Target, orotate phosphoribosyltransferase from Bifidobacterium animalis subsp. lactis: MTEALDTRFTQFLLESQALKFGSFTLKSGRQSPYFINAGAFDDGAKIATLGEFYAEKIQQEIAASNLAARIDTVFGPAYKGIPLAVATTIAMQHRFNASIGYTFDRKEKKDHGDGGTMVGKPLEDGMNVLLVDDVMTAGTAVREVVPKLKAQADVNIVGLVLSVDRMEKTKDSDLSAVQDVQREFGFPVFAIANVKEIFAAGRQLIGEHGQPYVTDEIAKAAEEYLTQYGA

Starting binder, a nanobody (VHH): EVQLVESGGGVVQPGGSLRLSCAASGFSVSRARMYWYRQAAGIERELIASISIFGKTYYVDSVKGRFTISRDNSENTMYLQMNSLRAEDTGLYYCAAYNLFSPSSDSGLYWGQGTLVTVSS

The two are predicted to dock like this:
């Protein structure tokens, strides 16, 4: 049987140095048993592999009837979402023979022309648009992008795919950012792995030292952390 | 079917060199973290080296500077270059892999059958 997608993705996050277990002091002063560096995917091997995981997640959710089968374009919010959208669509073509467009926004408006804010496959009425993003802490990018998309055309936003769901309460509610976005916008949000799956995978995965990535000590810290901050 | 086949073991004098090979089938070595373990008589297998899917290497202190792990994606093969061999390096050498994109039989490492290295005068 195929190893679970979340376990394989967790190994990829660890191997790329995007994910580390341990004891970290975050900018907020919060102590965390893990750290995610979304900027770790800075070469061709890493970004191509990331795109394959997004493509596999998309196909998995289509097969489960949780995501629309027809996707006209993948939208990646500038700037971090741009390489994600491109890499995902490349992987959809190579792995699944699915020819899907990609679209992204500009941060800066043009001084001339029609003031176009979108690049890639043009948005048209009736298109099914899938959003991609890396890690969502508060949903700011989604809230910014949804109005931009709807201003361009009468599109259907069929979902959002994220790398990791941290499953942490937002500042303003007992819900996670994923839960808040689903409630606010009504489209499904999928993460390739959530934080509970990541720690479970880390108990099984063998690191460079021949030991599991997640020790009993780290597992206890993770349990305490999620009790305190989890949604 | 996933298989790992070690070769290159043999008898060598102290100070000598050997290169071990681990030929893989059923998955790409470029998509797996791979390991070399060794087992001396009466002792549990011990990790001696590993290489990540992105090429980062690790060595235990007892072999650091003497052994080099590498792989050749075109031959789908991992290697262990062993230099300055010592009597305590004697044992069965196993390769192992955890593959991101191929089925795993037991949710764990796939293992080879081992190749014997004997360092004696």
């Amino acid at each position: 049987m195929t190893e679970a997608l979340d376990t394989r993705f967790t190994q990829f996050l660890l191997e790329s140095q995007a994910l580390k277990f341990g004891s970290f002091t975050l900018k907020s002063g919060r102590q965390s048993p893990y750290f995610i560096n979304a900027g770790a995917f800075d070469d061709g091997a890493k970004i191509a592999t990331l795109g394959e995981f997004y493509a596999e997640k998309i196909q998995q959710e289509i097969a489960a009837s949780n995501l629309a089968a027809r996707i006209d374009t993948v939208f990646g919010p500038a700037y971090k979402g741009i390489p994600l959208a491109v890499a995902t669509t490349i992987a959809m073509q190579h792995r699944f023979n699915a020819s899907i467009g990609y679209t992204f926004d500009r941060k800066e408006k043009k001084d001339h022309g029609d003031g176009g804010t979108m690049v890639g496959k043009p948005l048209e009425d009736g298109m099914n648009v899938l959003l991609v993003d890396d890690v969502m802490t508060a949903g700011t990018a989604v809230r910014e992008v949804v109005p931009k998309l709807k201003a361009q055309a009468d599109v259907n936003i069929v979902g959002l795919v994220l790398s990791v769901d941290r499953m942490e309460k937002t500042k303003d509610s007992d819900l996670s950012a994923v839960q808040d976005v689903q409630r606010e916008f009504g489209f499904p949000v999928f993460a390739i792995a959530n934080v509970k799956e990541i720690f479970a995978a880390g108990r099984q995965l063998i690191g460079e030292h021949g030991q599991p990535y997640v020790t009993d000590e780290i597992a206890k810290a993770a349990e305490e952390y999620l009790t305190q901050y989890g949604a | 079917e996933v298989q790992l086949v070690e070769s290159g073991g043999g008898v060598v004098q102290p100070g000598g060199s050997l290169r071990l090979s681990c030929a893989a089938s059923g998955f790409s070595v470029s998509r797996a973290r791979m390991y070399w373990y060794r087992q001396a008589a009466g002792i549990e297998r011990e990790l001696i080296a590993s290489i990540s899917i992105f090429g980062k290497t690790y060595y235990v202190d007892s072999v650091k500077g003497r052994f080099t792990i590498s792989r050749d994606n075109s031959e789908n093969t991992m290697y262990l270059q062993m230099n300055s061999l010592r009597a305590e390096d004697t044992g069965l050498y196993y390769c192992a892999a955890y593959n991101l994109f191929s089925p795993s039989s037991d949710s764990g490492l796939y293992w080879g059958q081992g190749t014997l290295v004997t360092v004696s005068s």

The site combined a helical surface of the target with its N-terminus and the loop around E208. Numbering is sequential along each chain and follows no antibody scheme. All complexes were modeled, and every binding outcome was a prediction from those models rather than a measurement.

In the starting binder, R31 and R33 of CDR1 formed salt bridges with target E52 and E15, respectively. I53 and F54 of CDR2 and Y98, L100 and F101 of CDR3 rested on the helices, while S104 reached the N-terminus. Binder Y35, S50, K56, Y58 and framework L47 engaged the loop. Each variant was made from and compared with the working design, the best so far, beginning with this nanobody.

I53N was predicted to bind far worse. Binder I53 had packed against target E15 and hydrogen-bonded to it through the backbone, whereas the variant could not be placed reliably. Asparagine retains the same backbone groups, so the loss of nonpolar packing was the likelier cause.

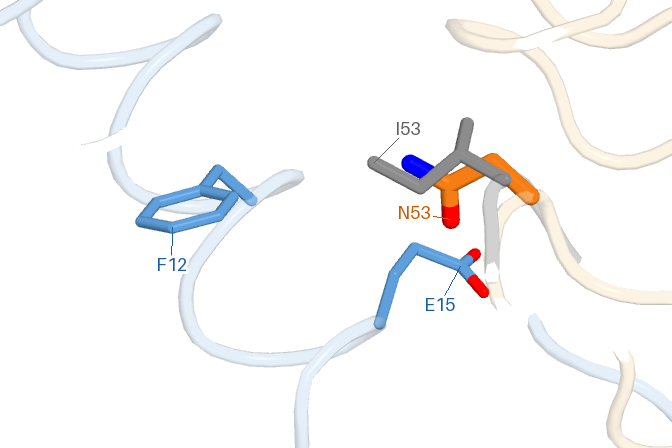
Binder I53N beside target F12 and E15, with the old side chain in gray, the new one in orange and target residues in blue. Only one of the repeated predictions is pictured each time, with dashes for its possible hydrogen bonds; the text follows the consensus of the predictions, so the two can differ.

With I53H, predicted affinity fell steeply. No dependable binding orientation emerged to show what became of the contact with target E15. Together with the asparagine result, this suggested that the position suited a branched aliphatic side chain better than a polar amide or ring.

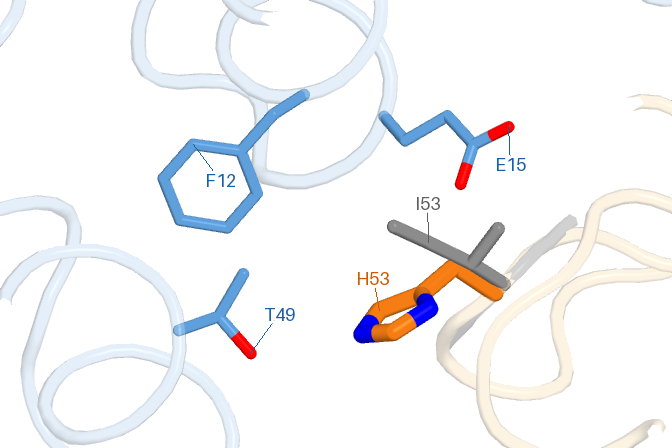
Binder I53H with target F12, E15 and T49.

L100Q+F101Y lowered predicted affinity. Binder L100 had lain against target R8, Q11 and F12, with a backbone hydrogen bond to R8, and binder F101 against target T49 and F53. Both replacements added polar groups that may have been costly to bury near these aromatic rings. The variant's placement was uncertain, and the two effects could not be separated.

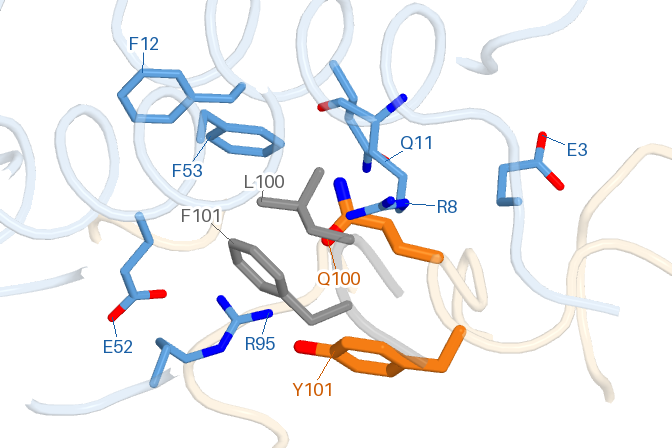
Binder L100Q+F101Y laid onto the earlier design's pose, with target E3, R8, Q11, F12, E52, F53 and R95.

The R33N+Y58T variant was predicted to bind much worse. Binder R33 had paired with target E15 and touched E208, while binder Y58 had covered target E208 and H209, hydrogen-bonding to the latter. The new complex was poorly defined. The shorter side chains probably could not span these distances, and asparagine offered no positive charge to the glutamates.

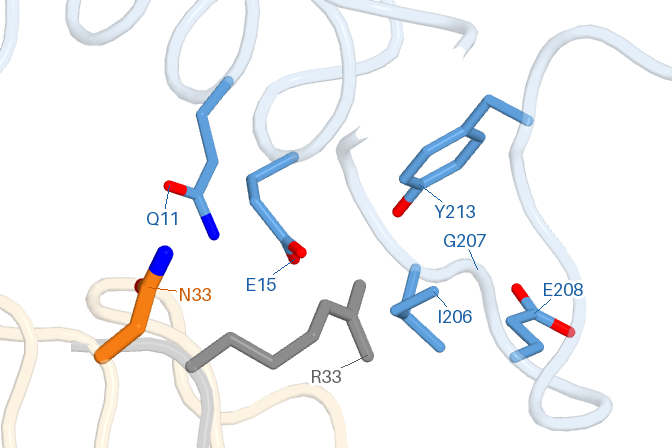
Binder R33N with target Q11, E15, I206, G207, E208 and Y213.

F54I+L100I brought a large fall in predicted affinity. Binder F54 had spread across target F12, E15, S16, A45 and K46, sharing F12 with binder L100, but the variant found no clear position. Both new residues were hydrophobic, which pointed to shape: isoleucine lacks phenylalanine's flat face and branches closer to the backbone than leucine.

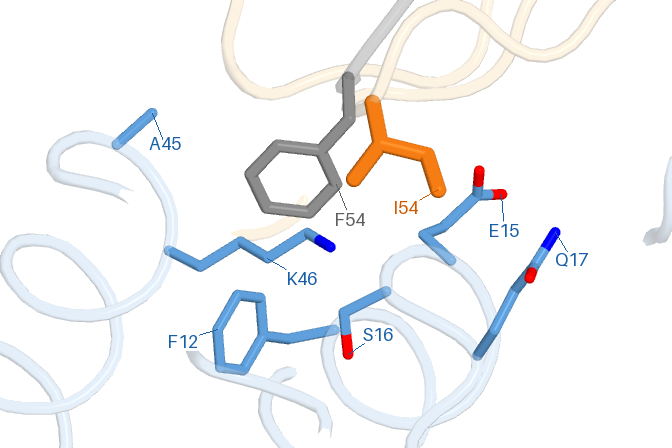
Binder F54I among target F12, E15, S16, Q17, A45 and K46.

For S52Y+F54T, predicted binding was far worse. Binder S52 had only grazed target E15, and the modeling gave no trustworthy contacts for the replacements. Tyrosine may have crowded a space that fitted serine, threonine may have left the patch beneath binder F54 uncovered, or both.

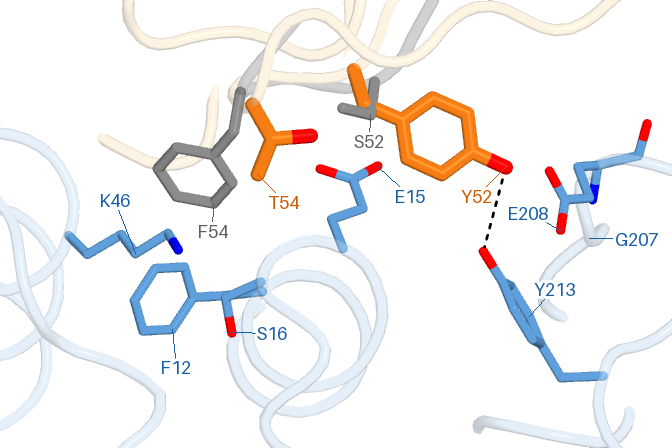
Binder S52Y+F54T with target F12, E15, S16, K46, G207, E208 and Y213.

R33Q+S50D sharply reduced predicted affinity. The pair removed the charge behind binder R33's salt bridge to target E15 and put a carboxylate where binder S50 had hydrogen-bonded to the backbone of target E208. A more negative binder surface plausibly suited these glutamates poorly, although the variant's geometry was unresolved. The starting nanobody remained the working design.

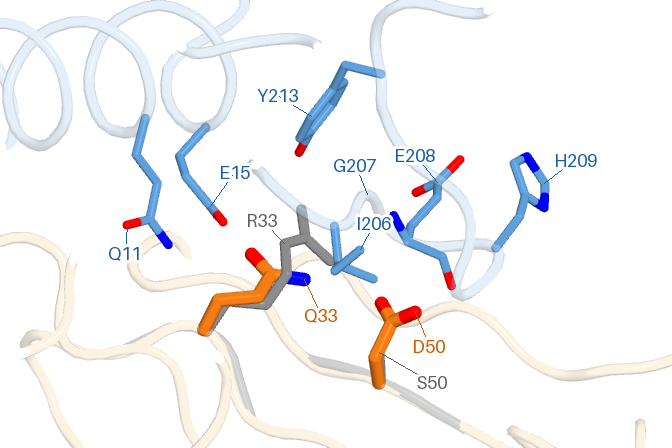
Binder R33Q+S50D laid onto the earlier design's pose, with target Q11, E15, I206, G207, E208, H209 and Y213.

Y98F+S104P was predicted to bind better and became the working design. Binder F98 kept the tyrosine's packing against target E3, Q11 and L205 and added R8. Binder P104 gave up the serine's backbone hydrogen bond with target M1 and only brushed M1 and T2. Removing the hydroxyl may have let the ring settle more closely, and proline may have stiffened CDR3, but neither replacement was tested alone.

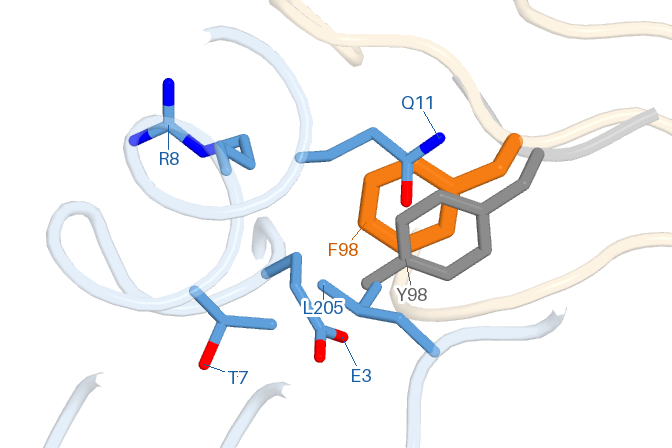
Binder Y98F with target E3, T7, R8, Q11 and L205.

N99T+D106S left predicted affinity essentially unchanged and was not retained. Binder position 99 stayed at the fringe of target R8, and position 106 went from glancing contact with target M1, T2 and E3 to T2 alone. Elsewhere, binder F101 traded target T49 for E56 and R95, binder S107 gained a backbone hydrogen bond with target E3, and binder L47 lost its packing against target H209. These shifts may have offset one another.

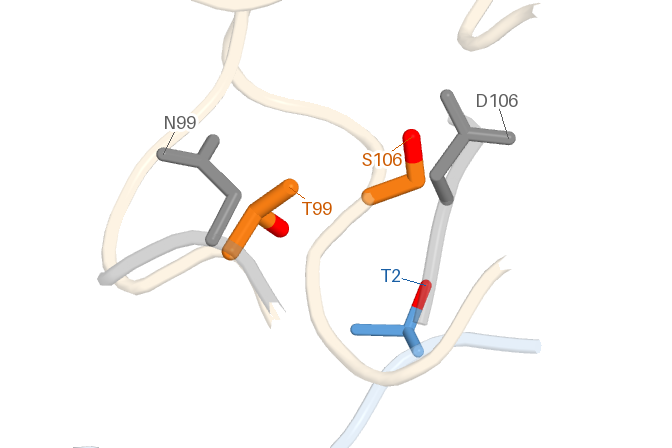
Binder N99T+D106S near target T2, with the old binder laid onto the new pose.

R31L was predicted to bind much worse. The salt bridge to target E52 disappeared, and leucine made only faint contact with target T49. This variant could not distinguish the cost of losing arginine from that of introducing a hydrophobic side chain with little to pack against.

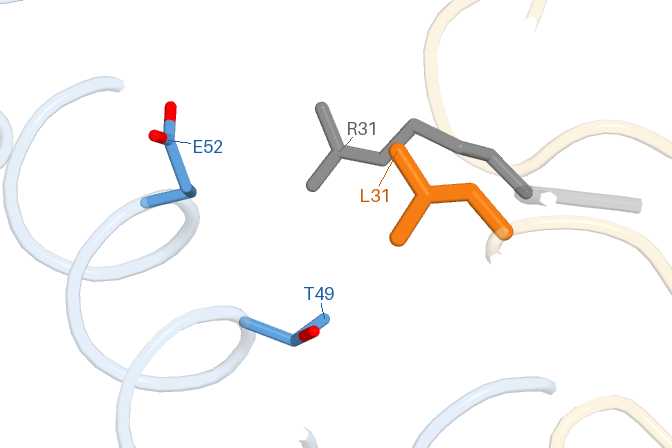
Binder R31L with target T49 and E52.

With N99D, predicted affinity rose greatly, and the replacement joined the working design. Aspartate, like asparagine, scarcely reached target R8. Binder Y58 regained its hydrogen bond to target H209 and binder P104 settled against target A4, while binder F98 lost its packing against target E3. These small changes did not readily explain so large a gain. Longer-range attraction to target R8 or an altered CDR3 conformation was possible, but no salt bridge from D99 appeared.

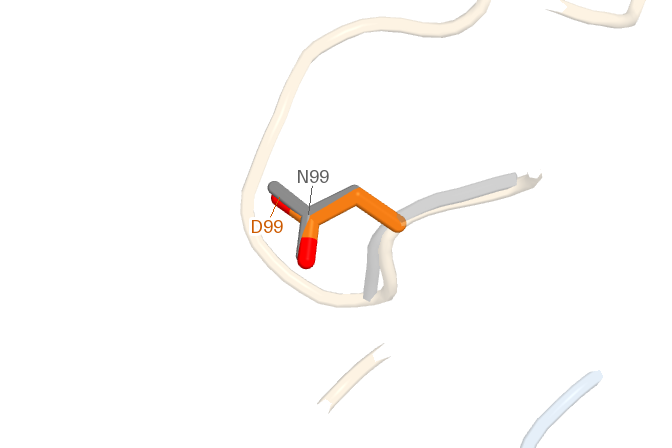
Binder N99D, with no target residue close enough to be drawn.

Predicted affinity fell with R31S+P104S. Binder S31 had no persistent contact in place of the salt bridge to target E52. Binder S104 packed against and hydrogen-bonded to target E3, replacing the proline's contact with target A4. The new bond apparently did not cover the pair's costs, which may have included a more flexible CDR3.

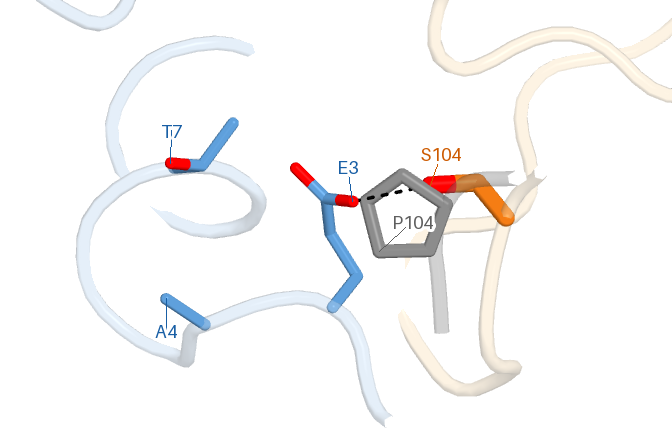
Binder P104S with target E3, A4 and T7.

S52K+F101V was predicted to bind far worse. Binder F101 had rested on target T49, E52 and F53, and binder S52 at the edge of target E15, but the variant yielded no convincing complex. Valine was probably too short to replace the ring, and lysine may have been too long for position 52 despite the nearby negative charge.

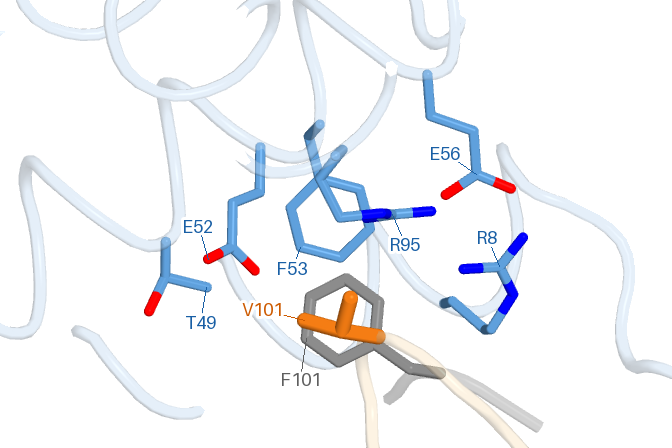
Binder F101V with target R8, T49, E52, F53, E56 and R95.

R31S+I53V raised predicted affinity, and both replacements were carried forward. Binder S31 again lacked a lasting contact, while binder V53 preserved the packing and backbone hydrogen bond with target E15. The salt bridge to target E52 was therefore dispensable in this setting, suggesting that leucine itself had contributed to the R31L result. Valine kept the aliphatic character of position 53, but the contacts did not explain the gain or assign it to either replacement.

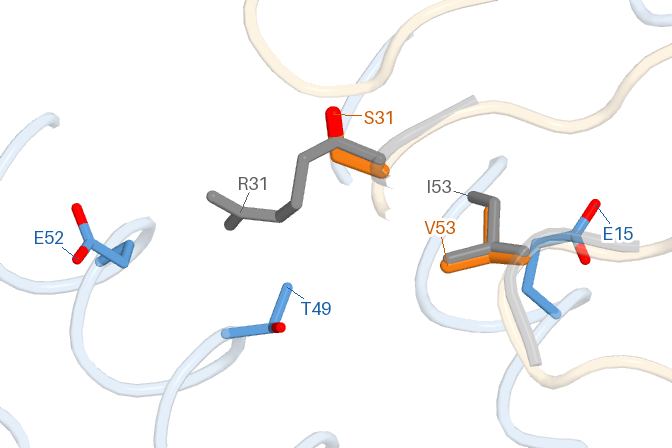
Binder R31S+I53V with target E15, T49 and E52.

For Y35N+F54W, predicted affinity dropped steeply. Binder Y35 had packed against target I206 and hydrogen-bonded to its backbone, a reach that asparagine probably lacked. Tryptophan kept position 54 aromatic but may have been too large for the patch around target F12 and A45. No reliable arrangement was obtained to weigh these explanations.

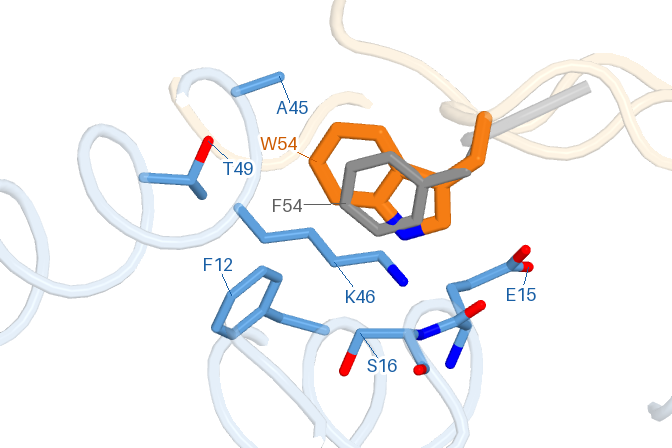
Binder F54W with target F12, E15, S16, A45, K46 and T49.

P103V was predicted to bind worse and was set aside. Binder P103 had lain against target T2, whereas valine held no steady contact. The proline ring may have both supplied packing and shaped CDR3 beside the target's N-terminus.

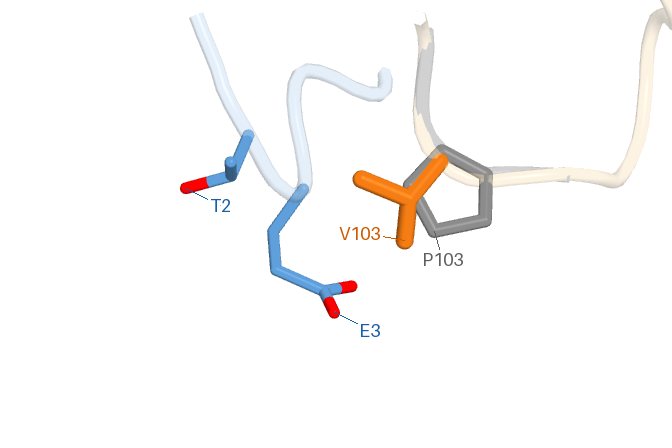
Binder P103V with target T2 and E3.

The best design overall carried R31S+I53V+Y98F+N99D+S104P. It was predicted to bind far better than the starting nanobody, and its interface was modeled with confidence.

Final design: EVQLVESGGGVVQPGGSLRLSCAASGFSVSSARMYWYRQAAGIERELIASISVFGKTYYVDSVKGRFTISRDNSENTMYLQMNSLRAEDTGLYYCAAFDLFSPPSDSGLYWGQGTLVTVSS

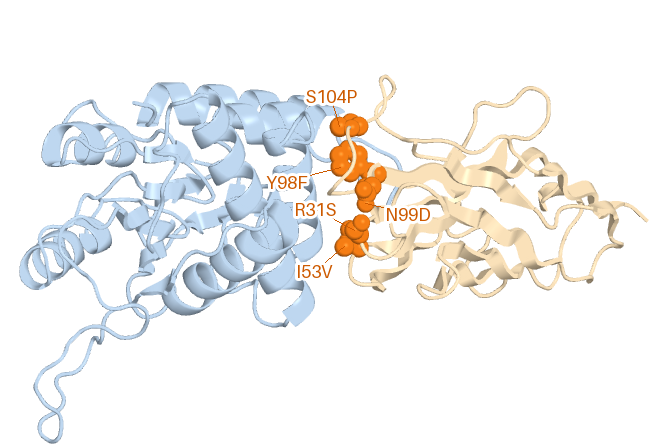
The whole final complex, with the target in pale blue, the binder in pale orange and the side chains that differ from the start as orange spheres.

Against the target's helices, the predictions favored closely fitted nonpolar side chains. Binder F54 covered the patch around target F12 and A45, binder L100 met target Q11, F12 and F53, and binder F101 met target T49, E52 and F53. Valine or isoleucine suited binder position 53, beside target E15. The target's E15 and E208 were matched by positive charges on binder R33 and K56, while binder Y35 and S50 hydrogen-bonded to the loop's backbone and binder L47 and Y58 packed against it. Support for most of these positions came from paired replacements, and for L47 and K56 from contacts alone.

Toward the target's N-terminus, the predictions favored binder F98 together with P104, proline at 103 and especially aspartate at 99, despite its minimal direct contact. Serine was acceptable at binder position 31 alongside V53. They disfavored leucine at 31 and polar residues at 53, as well as variants that enlarged S52, resized F54, reshaped or added polarity to L100 and F101, shortened Y35 or Y58, or made the binder less positive opposite the target's E15 and E208.